User: How does a binder grip a patch that mixes exposed acidic groups with greasy and basic side chains? My target is a ferredoxin from Paenibacillus, and my starting design is an 87-residue helical minibinder.

Target: MINELKYKECIEACLQCMNACNVCYVSCLKEYELAMLRDCIALDRECADICAFAAQAMSRNSPFVKEICELCIQACLACAEECEKHDHDHCRQCAEACRRCADVCREMVGQL

Starting binder: GIEELVEELRSLGFSDENGLMAIESHYERLLRRIREAKSREEAIREIERSERAVLRPIRFFAKENGVDDKELIAAARRFYEALARAV

Modelled complex:
Amino acid sequence: MINELKYKECIEACLQCMNACNVCYVSCLKEYELAMLRDCIALDRECADICAFAAQAMSRNSPFVKEICELCIQACLACAEECEKHDHDHCRQCAEACRRCADVCREMVGQL
Amino acid sequence: GIEELVEELRSLGFSDENGLMAIESHYERLLRRIREAKSREEAIREIERSERAVLRPIRFFAKENGVDDKELIAAARRFYEALARAV
């Protein structure tokens, strides 16, 4: 019960990041320069799934929260780095959400 | 405007219609960002970012077709240099 308050901000950040990555994923598929967005599309998919999983694990106080959130941090940073190479609004917004999520998760993990 | 760059790229042999549409899309996005820029410095940064984005379809086309991209790149850079001087 006490740990639920520590996870709330991180859960919210992961869900916002999941949403931004999903939006970026489908938006990239509509772009004219699709071939140049392959890595962005792949990382959007990975990051969205991992963020969703992390939010679920934190919601149920999984004994693996630390390890799952460390993976989430890695996925968010990789996704942000890739999205920052592209000049689409959805890529810019996704990268910002991923970096915020990584920061929030890093702070939470550091308190464990 | 961008119609002049598109016409020049076509005359230089750039035939990738998805690439030209991507270039137009990058330019339209740039125009919105310049209108929203809070300083000349921010506008210049957006122009430089847009230039880099436009060069990707050009280089991709050249690589896929085994052609030299020097004149195509020069045309895009001249267009973006003119934009930078105008802000």

Expert: It has to compensate charged groups for the water they lose while fitting closely against the nonpolar ones. Here, one stretch of the target presents Tyr32 and Glu33 in a loop beside helical Ala35 and Met36. Another presents the loop residues His86, Asp87 and His88, flanked by helical Lys85, Asp89 and Arg92. The binder faces both with its second and third helices. None of these binders has been made or assayed, so every structure and binding effect is a prediction.

User: What does M21L+A22K+R32A do to the starting design?

Expert: This mutant is predicted to weaken binding greatly. On binder helix 2, Met21 originally rests against target Tyr32, Ala22 against target Glu33, and Arg32 forms a salt bridge with target Asp89. Alanine cannot keep that bridge, and lysine may crowd the space at position 22. No reliable pose emerges, however, so the blame cannot be divided.

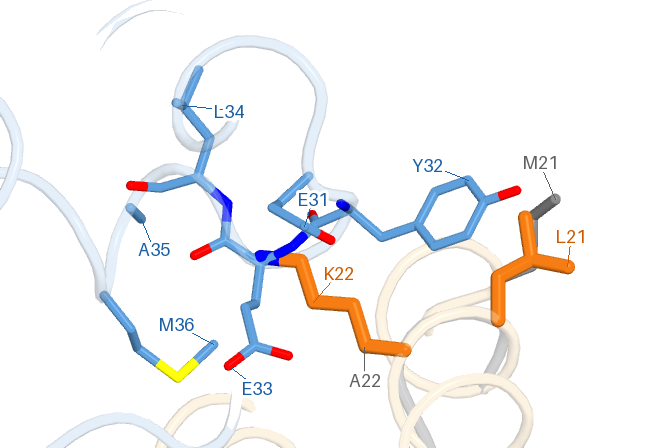
A22K and M21L overlaid on the earlier pose near target Tyr32 and Glu33, with old side chains gray, new ones orange and target residues blue. These views use one predicted model apiece and draw its polar contacts as dashes; the text follows the consensus of the predictions, so the two can differ.

User: What about R29A+R33F+A53I?

Expert: It is predicted to weaken binding sharply, leaving the binder's placement uncertain. Binder Arg29 normally hydrogen-bonds to the target's Asp87 backbone and His88, while binder Arg33 pairs with target Asp87 and Asp89. On binder helix 3, Ala53 also touches target Asp87. The nonpolar replacements probably leave this acidic patch short of partners.

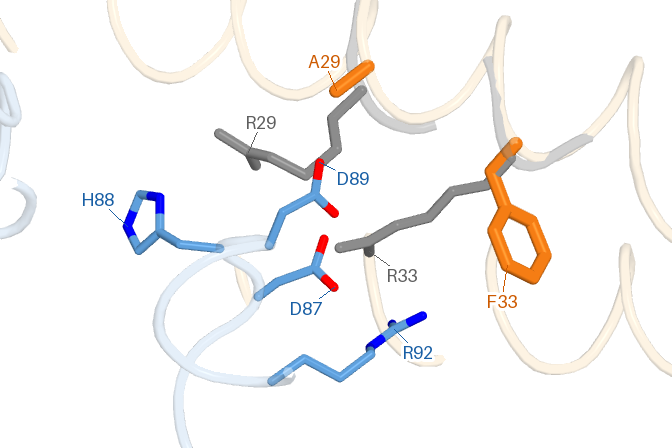
R33F and R29A placed on the earlier pose beside target Asp87, His88 and Asp89.

User: How does A22G+R32W fare?

Expert: Binding is predicted to weaken severely, with no dependable arrangement of the complex. Glycine removes the methyl group that meets target Glu33 and tends to loosen helices. Tryptophan adds bulk but lacks the charge that pairs with target Asp89. Either change could be responsible.

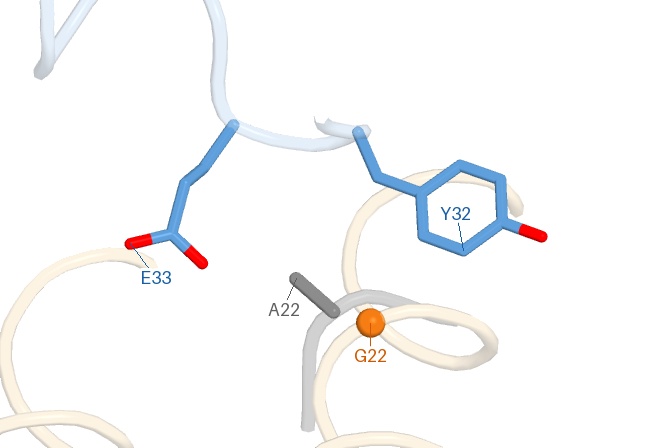
A22G superimposed on the earlier pose near target Tyr32 and Glu33.

User: And R32E+R33V+E46S?

Expert: These changes are predicted to weaken binding greatly. They remove the salt bridges from the two binder arginines to the target's Asp87 and Asp89 patch, plus the one from binder Glu46, on helix 3, to target Arg92. The new glutamate may also repel target Asp89, though the pose is too uncertain to tell.

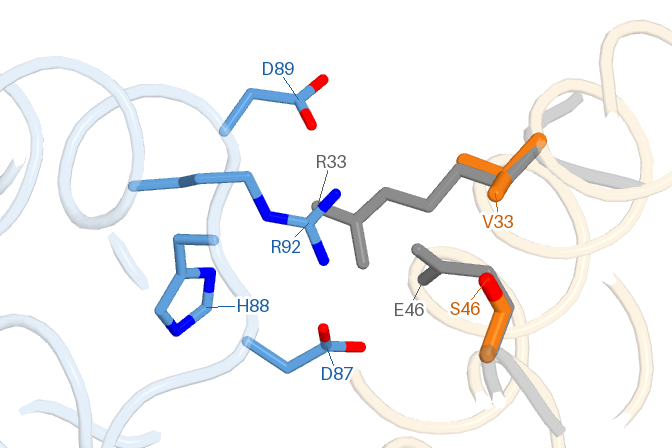
R33V and E46S set on the earlier pose by target Asp87, Asp89 and Arg92.

User: What happens with R29L+P57Q+F60H?

Expert: Much weaker binding is predicted, without a well-defined complex. Leucine cannot reproduce binder Arg29's hydrogen bonds to the target loop. On binder helix 3, Pro57 originally lies against target Met36, and Phe60 covers target Ala35 and Met36. The mutant thus offers grease to a polar patch and polar groups to a greasy one, plausibly a double mismatch.

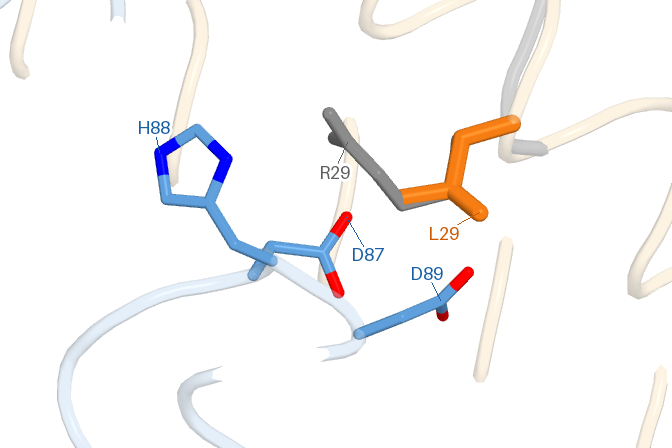
R29L mapped onto the earlier pose next to target Asp87, His88 and Asp89.

User: What is the effect of R32Y+A53R?

Expert: The pair is predicted to weaken binding substantially. An arginine replacing binder Ala53 might seem suited to neighboring target Asp87, but no trustworthy pose supports that pairing. Tyrosine, meanwhile, gives up the salt bridge to target Asp89. The starting design is still the running best.

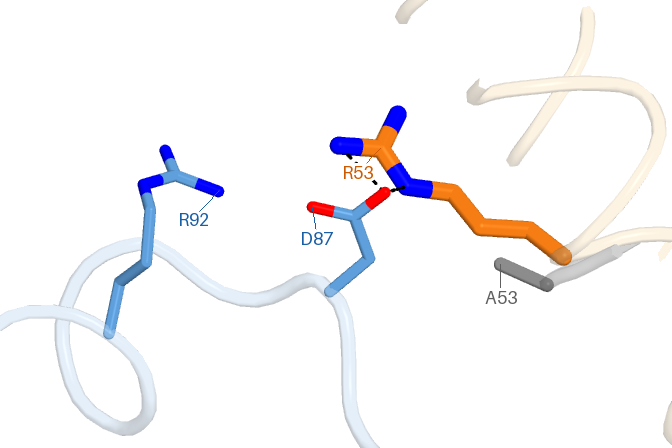
A53R with target Asp87 and Arg92.

User: How about R52K+A53W+P57L?

Expert: This mutant is predicted to strengthen binding greatly, and all three changes enter the running best. Where binder Ala53 reaches only target Asp87, Trp53 spans target Glu33, His86 and Asp87, so its broad ring plausibly ties the two stretches together. Binder Leu57 keeps the contact with target Met36 and may suit helix 3 better than proline. Position 52 has no steady contact before or after.

Elsewhere, binder Ser25 now meets target Tyr32, and binder Arg33 hydrogen-bonds to the target's Asp87 backbone. Binder His26 trades a hydrogen bond to target Glu33 for packing against target Asp87. No change can take the credit alone.

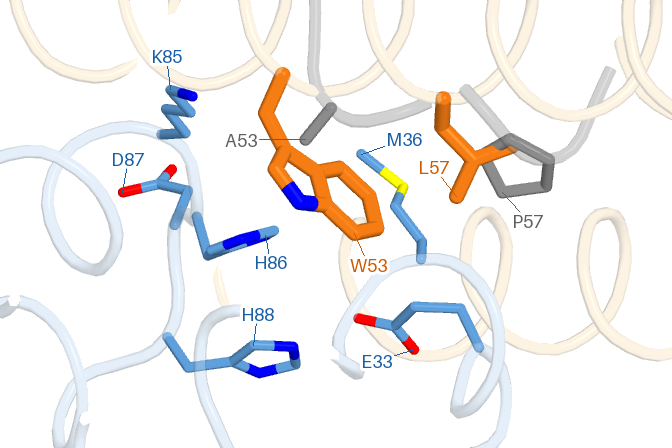
A53W and P57L among target Glu33, Met36, His86 and Asp87.

User: From there, what does S15T+F61Y do?

Expert: It is predicted to weaken binding by a wide margin. Binder position 15, in a loop, makes no lasting contact either way. On binder helix 3, Phe61 leans on target Glu33 in the running best, whereas tyrosine only grazes target Tyr32. That target ring leaves binder Met21 and Ser25 for binder Asp16 and Asn18, and binder Ala22 loses target Glu33. The added hydroxyl may be shifting this edge of the interface.

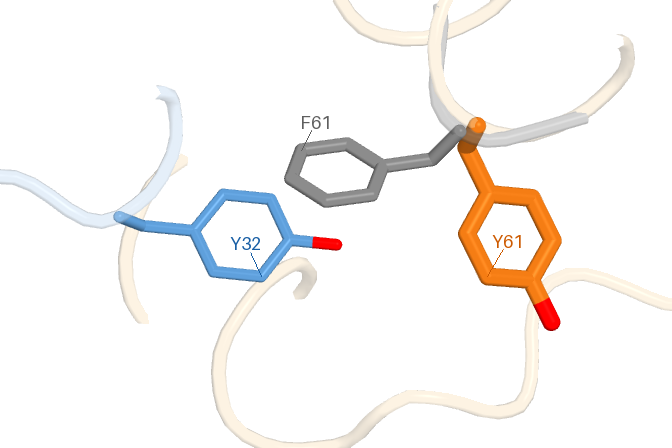
F61Y near target Tyr32, with the old binder overlaid on the new pose.

User: And S25K+F61Y+K70E?

Expert: Binding is predicted to weaken. Binder Lys25 loses serine's contact with target Tyr32, and binder Tyr61 gives up target Glu33, merely brushing Tyr32. Position 70, on binder helix 4, has no stable partner in either form. Target Tyr32 again turns to binder Asp16 and Asn18, while binder Met21 and Ala22 lose their contacts and binder Trp53 loses target His86.

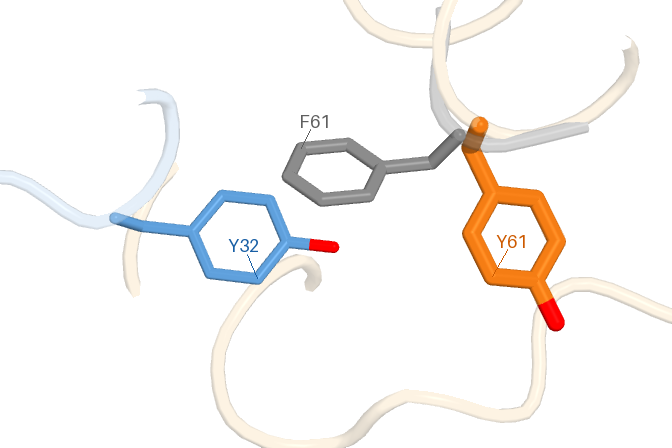
F61Y and target Tyr32, with the old binder superimposed on the new pose.

User: What about just S25K+F61Y?

Expert: This too is predicted to weaken binding, so the setback does not require K70E. Neither new side chain holds a steady contact, the same rearrangement around target Tyr32 appears, and binder Arg56 stops packing against target Lys85. F61Y is common to all three rearranged mutants, making it the likely cause, although it never appears alone.

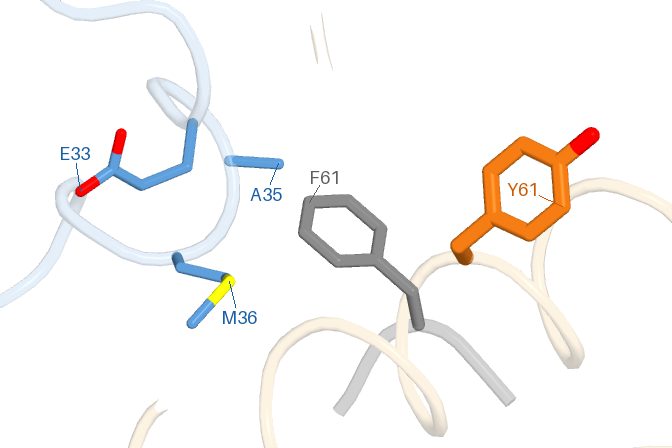
F61Y with target Glu33, Ala35 and Met36.

User: How does N18Q+S25K+R56W compare with the running best?

Expert: It is predicted to weaken binding drastically, and the binder cannot be placed reliably. Beforehand, binder Asn18 skims target Tyr32 and binder Ser25 rests on it. Binder Arg56 lies along target Met36 and Lys85 and hydrogen-bonds to the latter's backbone. A rigid tryptophan probably cannot match that combination of reach and hydrogen bonding.

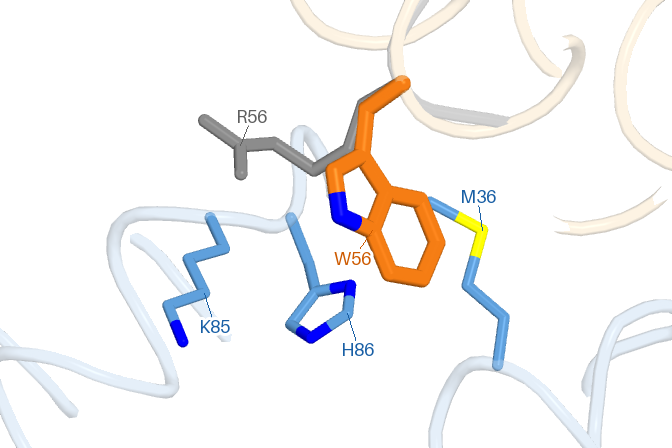
R56W overlaid on the earlier pose by target Met36, Lys85 and His86.

User: What comes of S25K+H26S?

Expert: The pair is predicted to strengthen binding, and both changes join the running best. Binder Lys25 keeps the contact with target Tyr32, perhaps laying its methylene chain along the ring. Binder Ser26 hardly reaches target Asp87, which histidine packs against, but binder Arg29 gains a salt bridge to that aspartate, and binder Asn18 settles against target Tyr32. The smaller serine may make room for the arginine, though the two changes are not separated here.

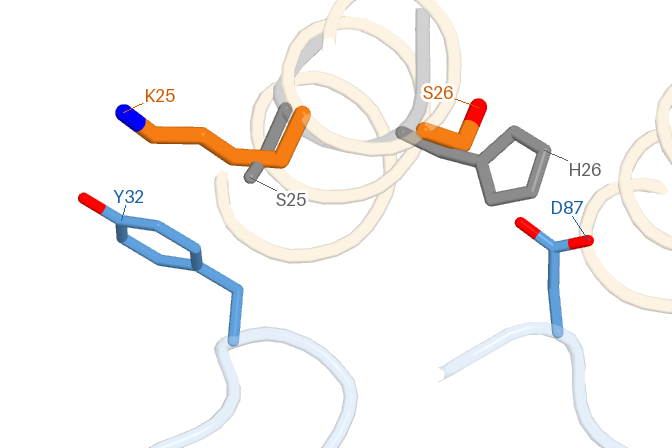
S25K and H26S beside target Tyr32 and Asp87.

User: What does A22K+L57Q+F60R do on that background?

Expert: It is predicted to weaken binding greatly, yielding no credible pose. Binder Leu57 and Phe60 provide nonpolar cover for target Met36, and the phenylalanine also covers target Ala35. Glutamine and arginine probably serve poorly there. Lysine replacing binder Ala22 could attract target Glu33 in principle, but may not fit.

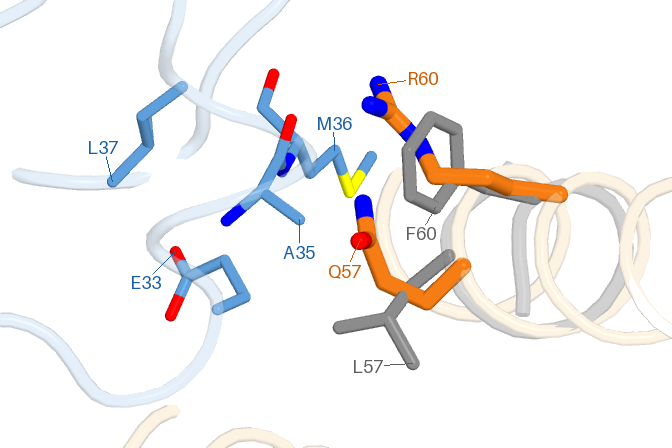
F60R and L57Q placed on the earlier pose near target Glu33, Ala35 and Met36.

User: And S26T+R29Q+F60L?

Expert: Far weaker binding is predicted, with the geometry unresolved. Glutamine lacks the charge that binder Arg29 offers target Asp87 and may be too short to hydrogen-bond to target His88. Leucine offers target Ala35 and Met36 less surface than phenylalanine, while threonine adds a branch near target Asp87. Any of these could contribute.

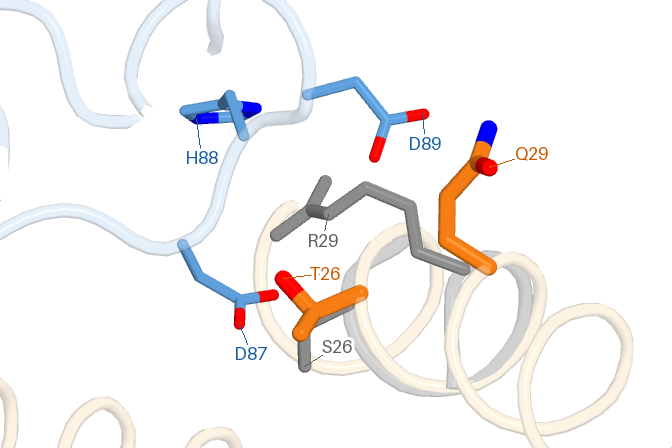
R29Q and S26T set on the earlier pose beside target Asp87, His88 and Asp89.

User: How does K25E+S50M turn out?

Expert: These changes are predicted to weaken binding sharply. On binder helix 3, Met50 presses against target Asp87, which serine scarcely reaches, but binder Arg29 loses its salt bridge there. Binder Glu25 and Met21 let go of target Tyr32, which instead meets binder Asp16 and Ala22, the latter leaving target Glu33. Extra packing against a carboxylate apparently does not repay these losses.

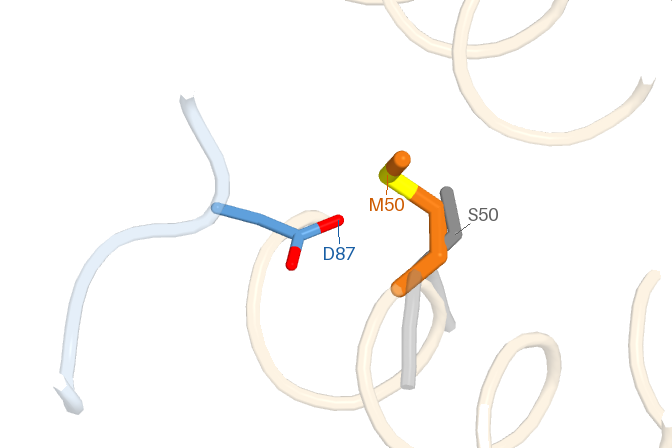
S50M next to target Asp87.

User: What about R49K+R56K+L57M?

Expert: This mutant is predicted to weaken binding. Binder Lys49 stays near the like charge of target Arg92 but loses arginine's packing against it. Binder Lys56 only grazes target Met36 and Lys85, without the backbone hydrogen bond. Binder Met57 keeps target Met36 and adds target Glu33, which binder Phe61 loses. Since charge is conserved, arginine's flat, hydrogen-bonding tip may be what matters.

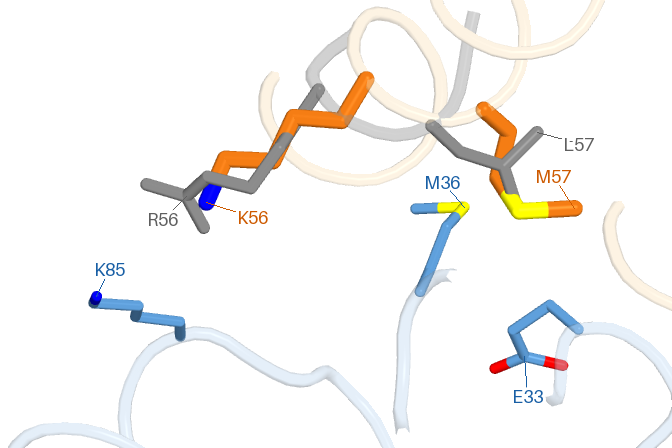
R56K and L57M with target Glu33, Met36 and Lys85.

User: And N18V+L57Y+F60D?

Expert: Binding is predicted to weaken greatly. Binder Val18 still meets target Tyr32, and binder Tyr57 reaches target Glu33 as well as Met36. However, binder Asp60 loses target Ala35 and makes only glancing contact with target Met36. Binder Arg56 also loses that methionine, and binder Phe61 loses target Glu33. A carboxylate facing a nonpolar patch is the likeliest problem.

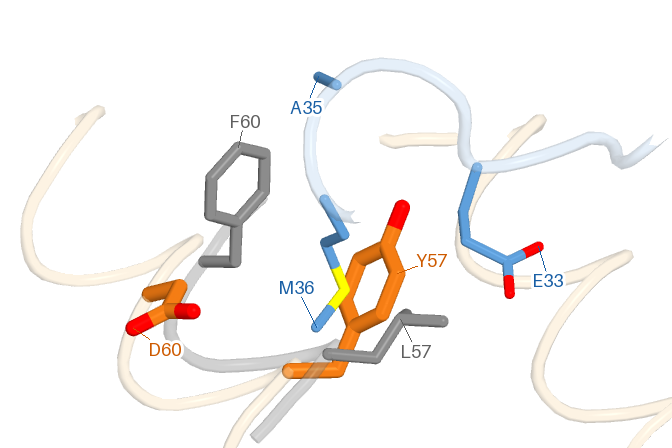
L57Y and F60D near target Glu33, Ala35 and Met36.

User: Which design is best overall?

Expert: The one carrying S25K+H26S+R52K+A53W+P57L. Together these changes are predicted to strengthen binding greatly over the start, and the interface is modelled with confidence.

Final binder: GIEELVEELRSLGFSDENGLMAIEKSYERLLRRIREAKSREEAIREIERSEKWVLRLIRFFAKENGVDDKELIAAARRFYEALARAV

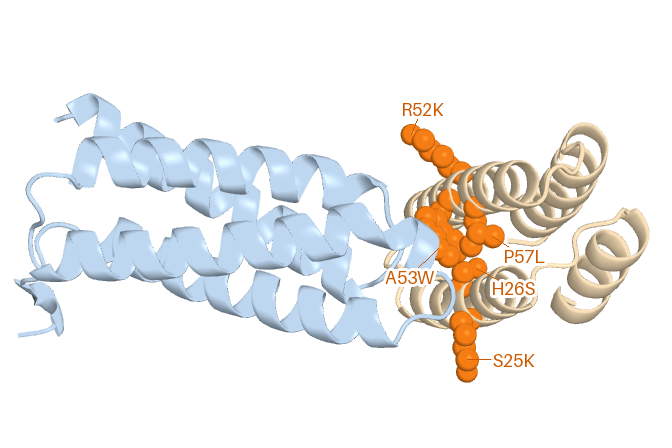
The whole final complex, with the target pale blue, the binder pale orange and side chains that differ from the start as orange spheres.

User: So what does this target want from a binder?

Expert: The predictions favor arginines around the acidic patch and nonpolar cover beside it, although individual roles are inferred from combined changes. On binder helix 2, Arg29, Arg32 and Arg33 engage target Asp87, His88 and Asp89, with a small serine nearby at position 26. Binder Asn18, Met21 and Lys25 surround target Tyr32, and a compact binder Ala22 fits against target Glu33.

On binder helix 3, they favor a broad tryptophan at 53 spanning both target loops, leucine at 57 and phenylalanine at 60 over target Met36, and phenylalanine at 61 against target Glu33. Binder Arg56 holds the target's Lys85 backbone, while binder Glu46 and Arg49 meet target Arg92.

They disfavor mutants that replace the contacting arginines, even with lysine at 49 and 56, put polar or charged groups at 57 and 60, or place tyrosine at 61. Above all, they favor adding contact while preserving the existing salt bridges and the packing around target Tyr32.